The target is HigA from Algoriphagus, an antitoxin and helix-turn-helix transcriptional regulator; the sequence used may cover just one domain.

Target sequence: MIKVIQDEETYQNYLTRIDEIFDAQKESSEGDELELLLTLVRLYEQETFSFSALDPIEAIKNRMSDLNLKNKDLEPIMGDPGNISKILKGKRSLTVDMIRGLSEKLGLPVEVLIGKSDKEIA

Its site combines helices and loops, with both nonpolar and charged side chains. An 83-residue minibinder serves as the first lead.

Starting binder: QLFFLPPFSLSQILYEILRVIREGLKEAEENGGKTREEIKEEVKKQFNVKFHKFIDELFDAIDNGGDPFEVIKKYRKKYLKRN

Folding the sequences together gives this model.
């Protein structure tokens, strides 16, 4: 019986099943099962985990590494090196102006840089 | 260009990347004319750069007879953090 995922064991079992029927045809019985399992896994993941692309500091660091950028390249957006270091360590928050500049410089969606709650930015 | 917004989950994105890779490889085999590197760059253009290493590893697994689902497991663990 397929049900809402309430524990890690069920989650892992459903992931295994998804892998087994991954190539199911869209309008088959297994295709319908695959779509349902993916939906249930989505709900569980959204409730249970932080998606790392939604952690703004981690996304910034990953993008800097991909582009071979250093902290000094962010100075036009974020100010002095001490401020940049504190923000990248999570000790200081991003401002709205920094989010705009980082989105443009790093090619990150603004939604990623805002994080989990728009209220904290506004 | 695909970017990560709710309601998409990480697993859905990782699985979608695998589907796009398989479709690109199948199309190139049937129609010809594209190198492996051209297909890889076309796939990379469709997804956020944070997934480009994952894409590289998926291509490597497919080329070497490895299991692409083990690559998905690895990167799911790497990207998800328990609340």
């Amino acid at each position: 019986m397929i049900k809402v995922i309430q524990d890690e064991e069920t989650y892992q079992n459903y992931l295994t099943r998804i892998d087994e029927i991954f190539d199911a045809q869209k309008e088959s019985s297994e295709g319908d099962e695959l779509e349902l399992l993916l939906t249930l896994v989505r709900l569980y993941e959204q409730e249970t985990f932080s998606f790392s692309a939604l952690d703004p500091i981690e996304a910034i660091k990953n993008r800097m590494s991909d582009l071979n950028l250093k902290n000094k390249d962010l100075e036009p957006i974020m100010g002095d090196p001490g401020n940049i270091s504190k923000i990248l360590k999570g000790k200081r928050s991003l401002t709205v102006d920094m989010i705009r500049g980082l989105s443009e410089k790093l090619g990150l969606p603004v939604e990623v840089l805002i994080g989990k709650s728009d209220k904290e930015i506004a | 260009q695909l970017f990560f917004l709710p309601p998409f989950s990480l697993s859905q994105i990782l699985y979608e990347i695998l589907r796009v890779i398989r479709e690109g490889l199948k199309e190139a085999e049937e129609n010809g004319g594209k190198t492996r590197e051209e297909i890889k760059e076309e796939v990379k253009k469709q997804f956020n750069v944070k997934f480009h290493k994952f894409i590289d590893e998926l291509f490597d697994a497919i080329d070497n007879g490895g299991d692409p689902f083990e690559v998905i497991k690895k990167y799911r663990k790497k990207y998800l953090k328990r609340n």

All structures here are computed, and each outcome is inferred from a model's assessment of the interface rather than measured.

## Round 1

What follows from the binder replacements p.Tyr15Trp, p.Val49Asp and p.Phe69His? Together they are predicted to impair binding severely, and no reliable complex emerges. In the lead, Tyr15 and Phe69 both touch target Asp19 and Phe22, while Val49 only grazes the target. The combination cannot show which replacement is responsible.

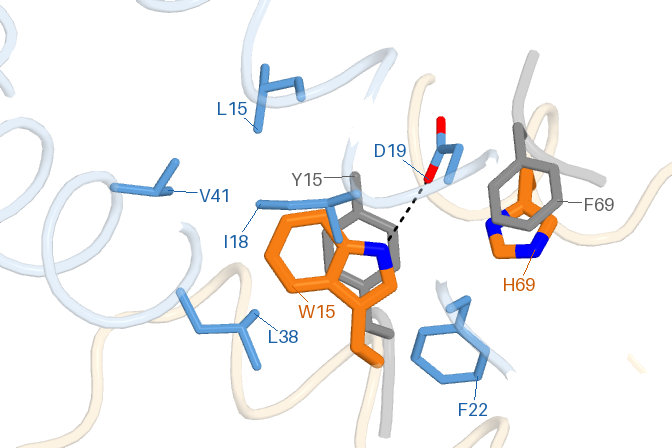
Binder p.Tyr15Trp and p.Phe69His near target Asp19, Phe22 and Leu38, with old side chains gray, new ones orange and target residues blue. Each close-up shows one of several predicted models, with close polar atoms joined by dashes; a bond that most other predictions lack is treated as absent in the text.

## Round 2

How does p.Arg76Leu, in binder helix 4, fare? The modelled interaction gets much weaker, with no dependable placement of the binder. Arg76 rests against target Leu15, a seemingly suitable neighbor for leucine. Arginine's reach or charge may matter, but that contact alone does not explain the loss.

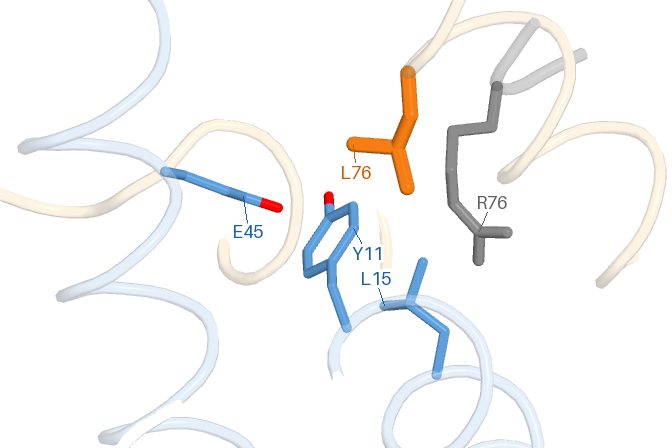
Binder p.Arg76Leu beside target Tyr11, Leu15 and Glu45.

## Round 3

What does p.Phe69Thr do in the same helix? It is predicted to impair binding. Threonine still touches target Asp19 and Phe22, but some helix 1 packing disappears, including binder Tyr15 against target Leu38. A small polar side chain probably supports this patch less well than a phenyl ring.

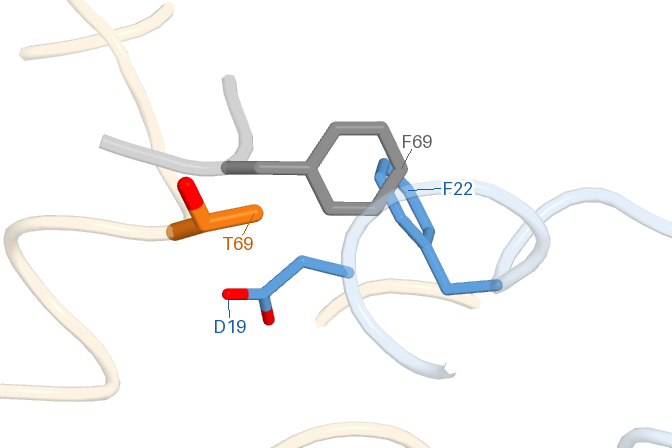
Binder p.Phe69Thr with target Asp19 and Phe22.

## Round 4

What is the effect of p.Leu10Ile in binder helix 1? Predicted binding is essentially unchanged. Binder residues 10 and 13 both leave target Phe51, while the Ile10 backbone hydrogen-bonds to target Glu45. The changes may offset each other, and Leu10 stays.

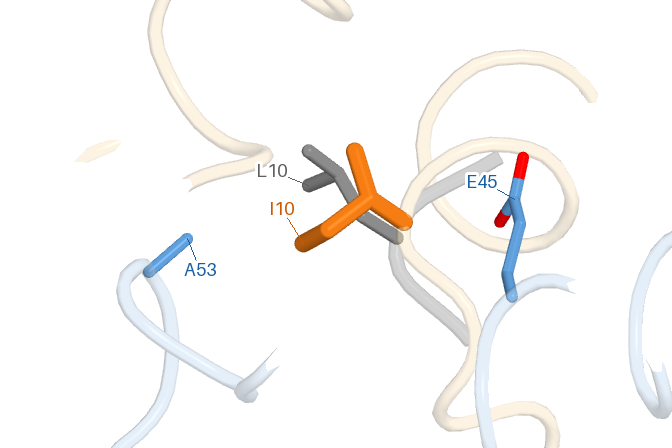
Binder p.Leu10Ile near target Glu45 and Ala53, with the old binder overlaid on the new pose.

## Round 5

How do p.Ser11Leu, p.Ile13Tyr and p.Asn48Ser perform together? The modelled interaction weakens sharply, leaving the binder's position uncertain. Leucine cannot reproduce the side-chain hydrogen bond from binder Ser11 to target Glu45, and tyrosine may crowd the spot where Ile13 meets target Phe51. Asn48 has no stable contact to lose. Neither explanation is tested separately.

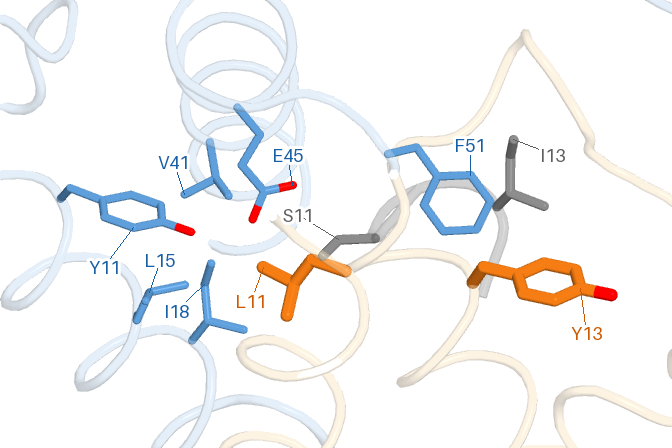
Binder p.Ser11Leu and p.Ile13Tyr among target Val41, Glu45 and Phe51.

## Round 6

What happens with p.Phe69His alone? It is predicted to impair binding greatly, although histidine keeps the packing on target Asp19 and Phe22 and adds a hydrogen bond to Asp19. Taken with the threonine result, this suggests that a large nonpolar surface matters more here than a polar bond.

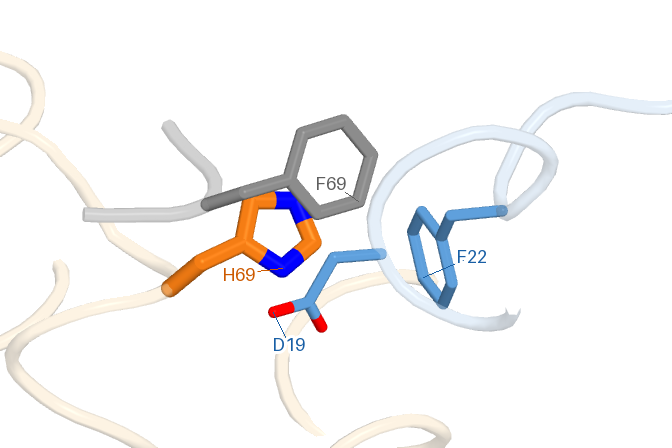
Binder p.Phe69His against target Asp19 and Phe22.

## Round 7

What comes of p.Asn83Arg at the binder's C-terminus? The modelled interaction holds about level. Arginine keeps the packing on target Thr48 and Phe49 and the backbone pairing with Thr48, while hydrogen bonding moves from Ser50 to the Gln46 backbone. The exchange looks even, and the current lead keeps Asn83.

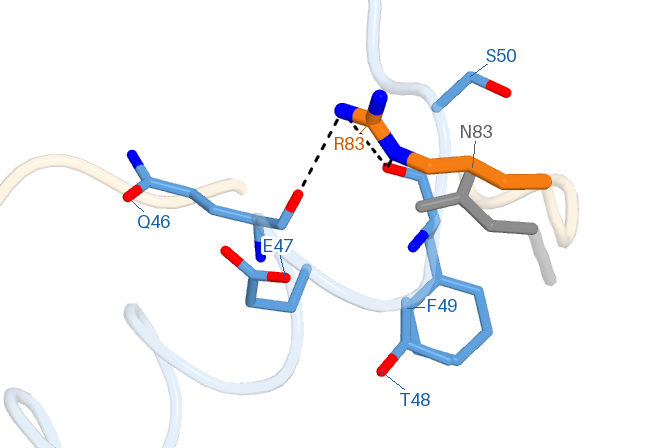
Binder p.Asn83Arg along target Gln46 to Ser50, with the old binder superimposed on the new pose.

## Round 8

How does p.Phe69His fare alongside p.Leu5Ile and p.Lys73Arg? The set is predicted to impair binding, though less than His69 alone. Binder Arg73 forms a salt bridge with target Asp19, which lysine only brushed, and Ile5 comes just within reach of target Thr39 and Arg42. The bridge may partly compensate for histidine, but its effect is not isolated.

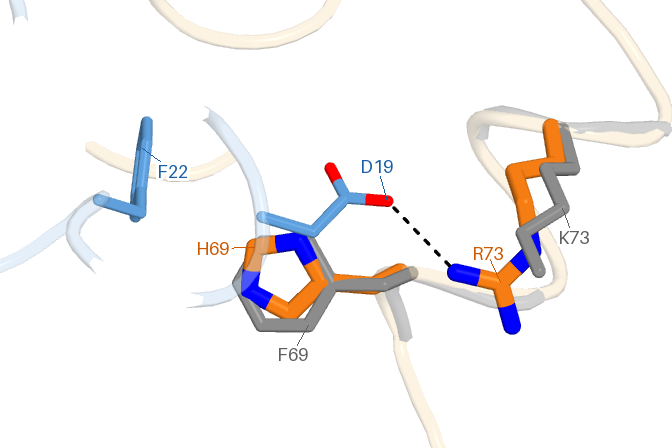
Binder p.Phe69His and p.Lys73Arg by target Asp19 and Phe22, with the old binder overlaid on the new pose.

## Round 9

What results from p.Pro7Ile, p.Tyr15Phe and p.Arg76Ala? The modelled interaction becomes far weaker, and no trustworthy arrangement is found. Phenylalanine lacks the hydroxyl that links binder Tyr15 to target Asp19, and alanine is probably too short to reach target Leu15. Pro7 bonds to target Gln46 through its backbone. Any of these replacements could contribute.

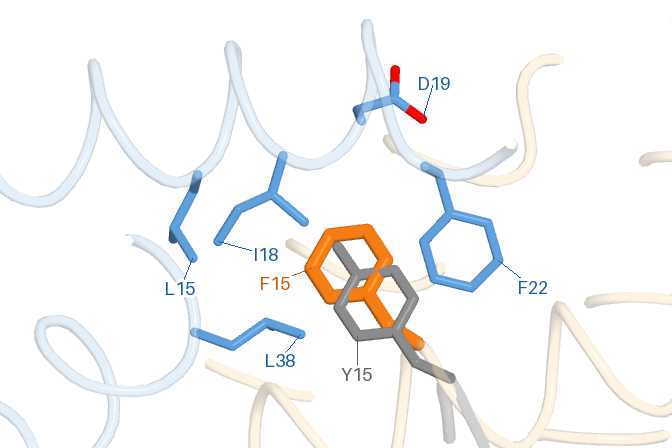
Binder p.Tyr15Phe amid target Ile18, Asp19, Phe22 and Leu38.

## Round 10

What does p.Pro7Ala do in the binder's N-terminal loop? Predicted binding stays much the same, although the binder shifts on the target. Alanine retains the backbone hydrogen bond to target Gln46, which evidently does not need proline's ring. The replacement is not kept.

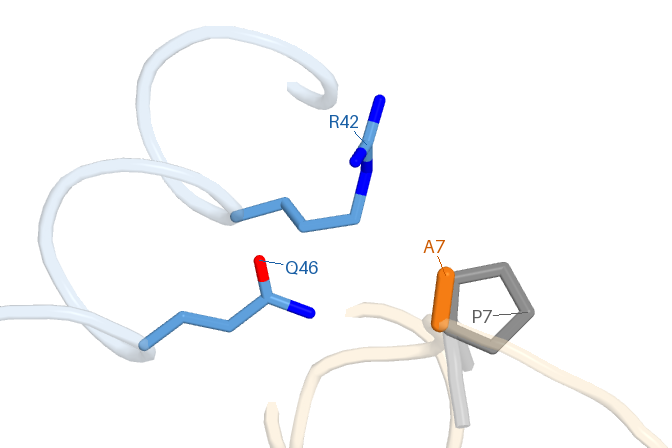
Binder p.Pro7Ala near target Arg42 and Gln46.

## Round 11

How does p.Tyr15Trp behave by itself? The modelled interaction gets weaker. Tryptophan retains tyrosine's packing on target Ile18, Phe22 and Leu38 and also reaches Leu15 and Val41, but loses the hydrogen bond to Asp19. Broader nonpolar contact apparently cannot make up for that bond, or the larger ring fits less comfortably.

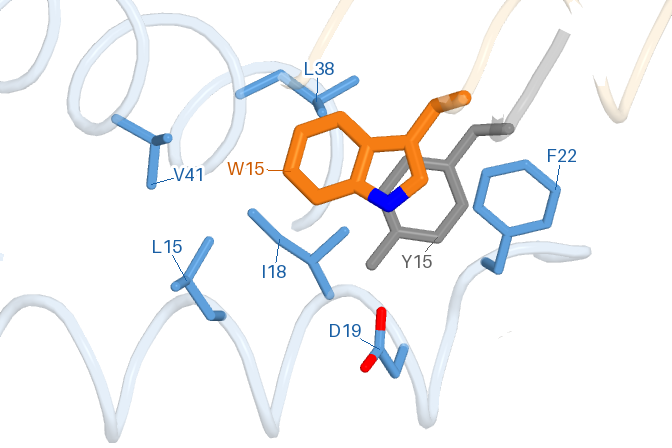
Binder p.Tyr15Trp among target Leu15, Ile18, Asp19, Phe22, Leu38 and Val41.

## Round 12

What is the outcome of p.Asn83Asp? Predicted binding hardly changes. Yet aspartate keeps none of asparagine's persistent contacts with target Thr48, Phe49 and Ser50. The binder's terminal residue therefore seems to contribute little, however well connected it looks, and the current lead stands.

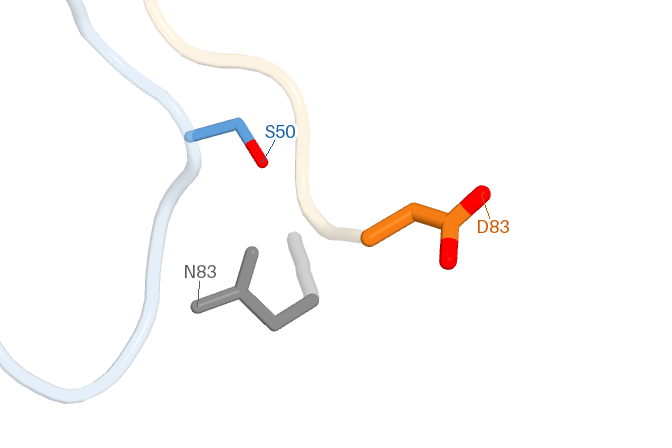
Binder p.Asn83Asp near target Ser50, with the old binder superimposed on the new pose.

## Round 13

What do p.Leu5Phe, p.Asn48Ser and p.Arg76Ala do together? They are predicted to impair binding heavily, with no credible docking. Of the original binder residues, only Arg76 has a steady target contact, with Leu15. Its removal is the likeliest cause given round 2, though the other replacements may contribute.

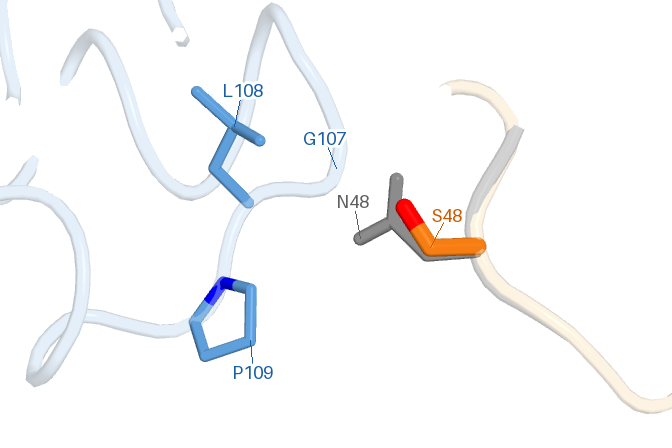
Binder p.Asn48Ser near target Gly107, Leu108 and Pro109, with the variant overlaid on the earlier design's pose.

## Round 14

How does p.Lys50Arg, in binder helix 3, fare? It is predicted to improve binding, and this design becomes the current lead. Lysine lay against target Ala53; arginine instead rests on Phe51 and Leu54 and hydrogen-bonds to the Ser52 backbone. Binder Val49 and Lys53 also gain contacts with target Asn62, while binder Ile13 leaves Phe51. Arginine's broad, flat guanidinium group probably suits a loop offering both nonpolar surface and exposed backbone.

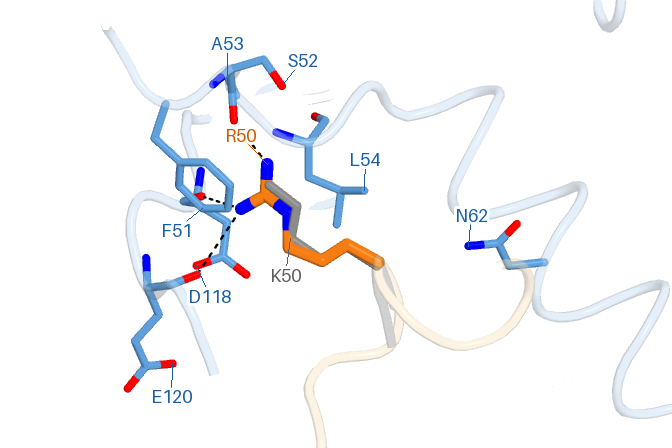
Binder p.Lys50Arg beside target Phe51, Ser52, Ala53 and Leu54, with the old binder overlaid on the new pose.

## Round 15

What happens when p.Leu10His, p.Ile13Leu and p.Tyr79Gln join Arg50? The modelled interaction gets much weaker, and the binder moves. Positions 10 and 79 lose their packing on target Phe51, position 79 its backbone bonds to Ser52, and position 13 its contact with Ile121. The salt bridge from binder Lys44 to target Asp66 also breaks. Polar side chains may suit Phe51 poorly, but no single replacement can be blamed.

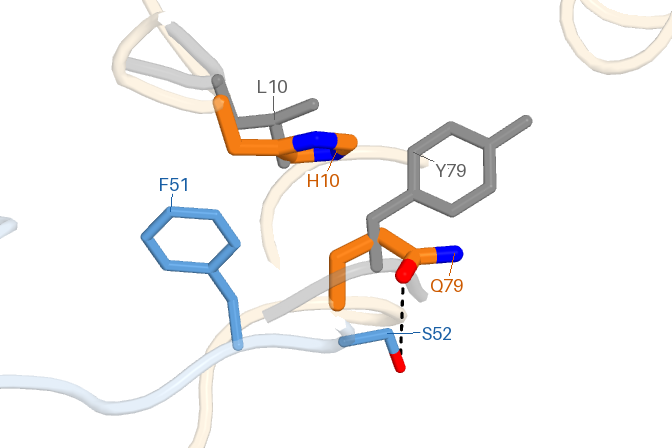
Binder p.Tyr79Gln and p.Leu10His near target Phe51 and Ser52, with the old binder superimposed on the new pose.

## Round 16

What do p.Pro6His, p.Gln12Glu and p.Asn83Arg bring to the current lead? The modelled interaction gets stronger, and all are kept. Binder Glu12 preserves glutamine's packing on target Arg42 and adds a salt bridge. His6 loses proline's faint contacts, Arg83 bonds as in round 7, and binder Tyr79 gains a hydrogen bond to target Glu58. Since Arg83 alone was neutral earlier, the new charge pair is a plausible cause, though it is never tested alone.

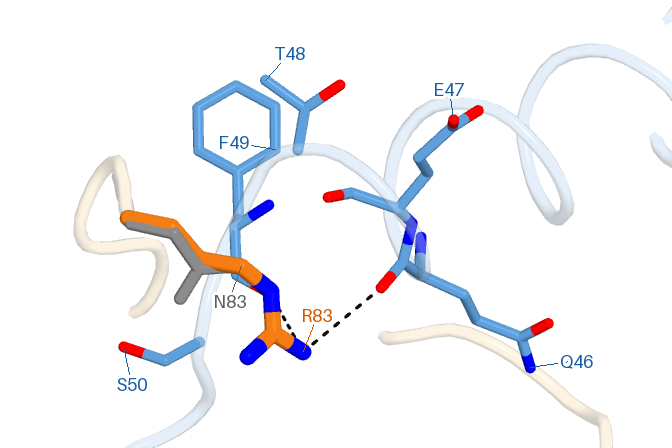
Binder p.Asn83Arg alongside target Gln46, Thr48, Phe49 and Ser50.

## What the target wants

The best design carries p.Pro6His, p.Gln12Glu, p.Lys50Arg and p.Asn83Arg. Its interface is confidently modelled, and its predicted binding is far stronger than the starting binder's.

Final binder: QLFFLHPFSLSEILYEILRVIREGLKEAEENGGKTREEIKEEVKKQFNVRFHKFIDELFDAIDNGGDPFEVIKKYRKKYLKRR

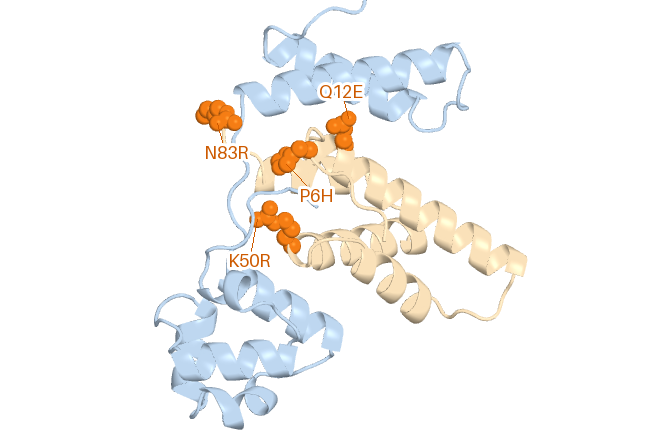
The whole final complex, with the target pale blue, the binder pale orange and side chains that differ from the start as orange spheres.

The predictions favor aromatic binder residues around target Phe22: Tyr15, whose hydroxyl also reaches Asp19, and the nonpolar Phe69. They favor arginine at binder position 76, against target Leu15, and at position 50, along the target's Phe51 to Leu54 loop.

Evidence from combined replacements more tentatively supports binder Glu12 opposite target Arg42, a small hydrogen-bonding Ser11 beside target Glu45, and Leu10 and Tyr79 against target Phe51. Binder positions 7 and 83 tolerate the single replacements tried, and position 10 accepts isoleucine.

The predictions argue against tryptophan at binder position 15, histidine or threonine at 69, and leucine at 76, even where the new side chain adds contacts or looks like a natural match for its neighbor.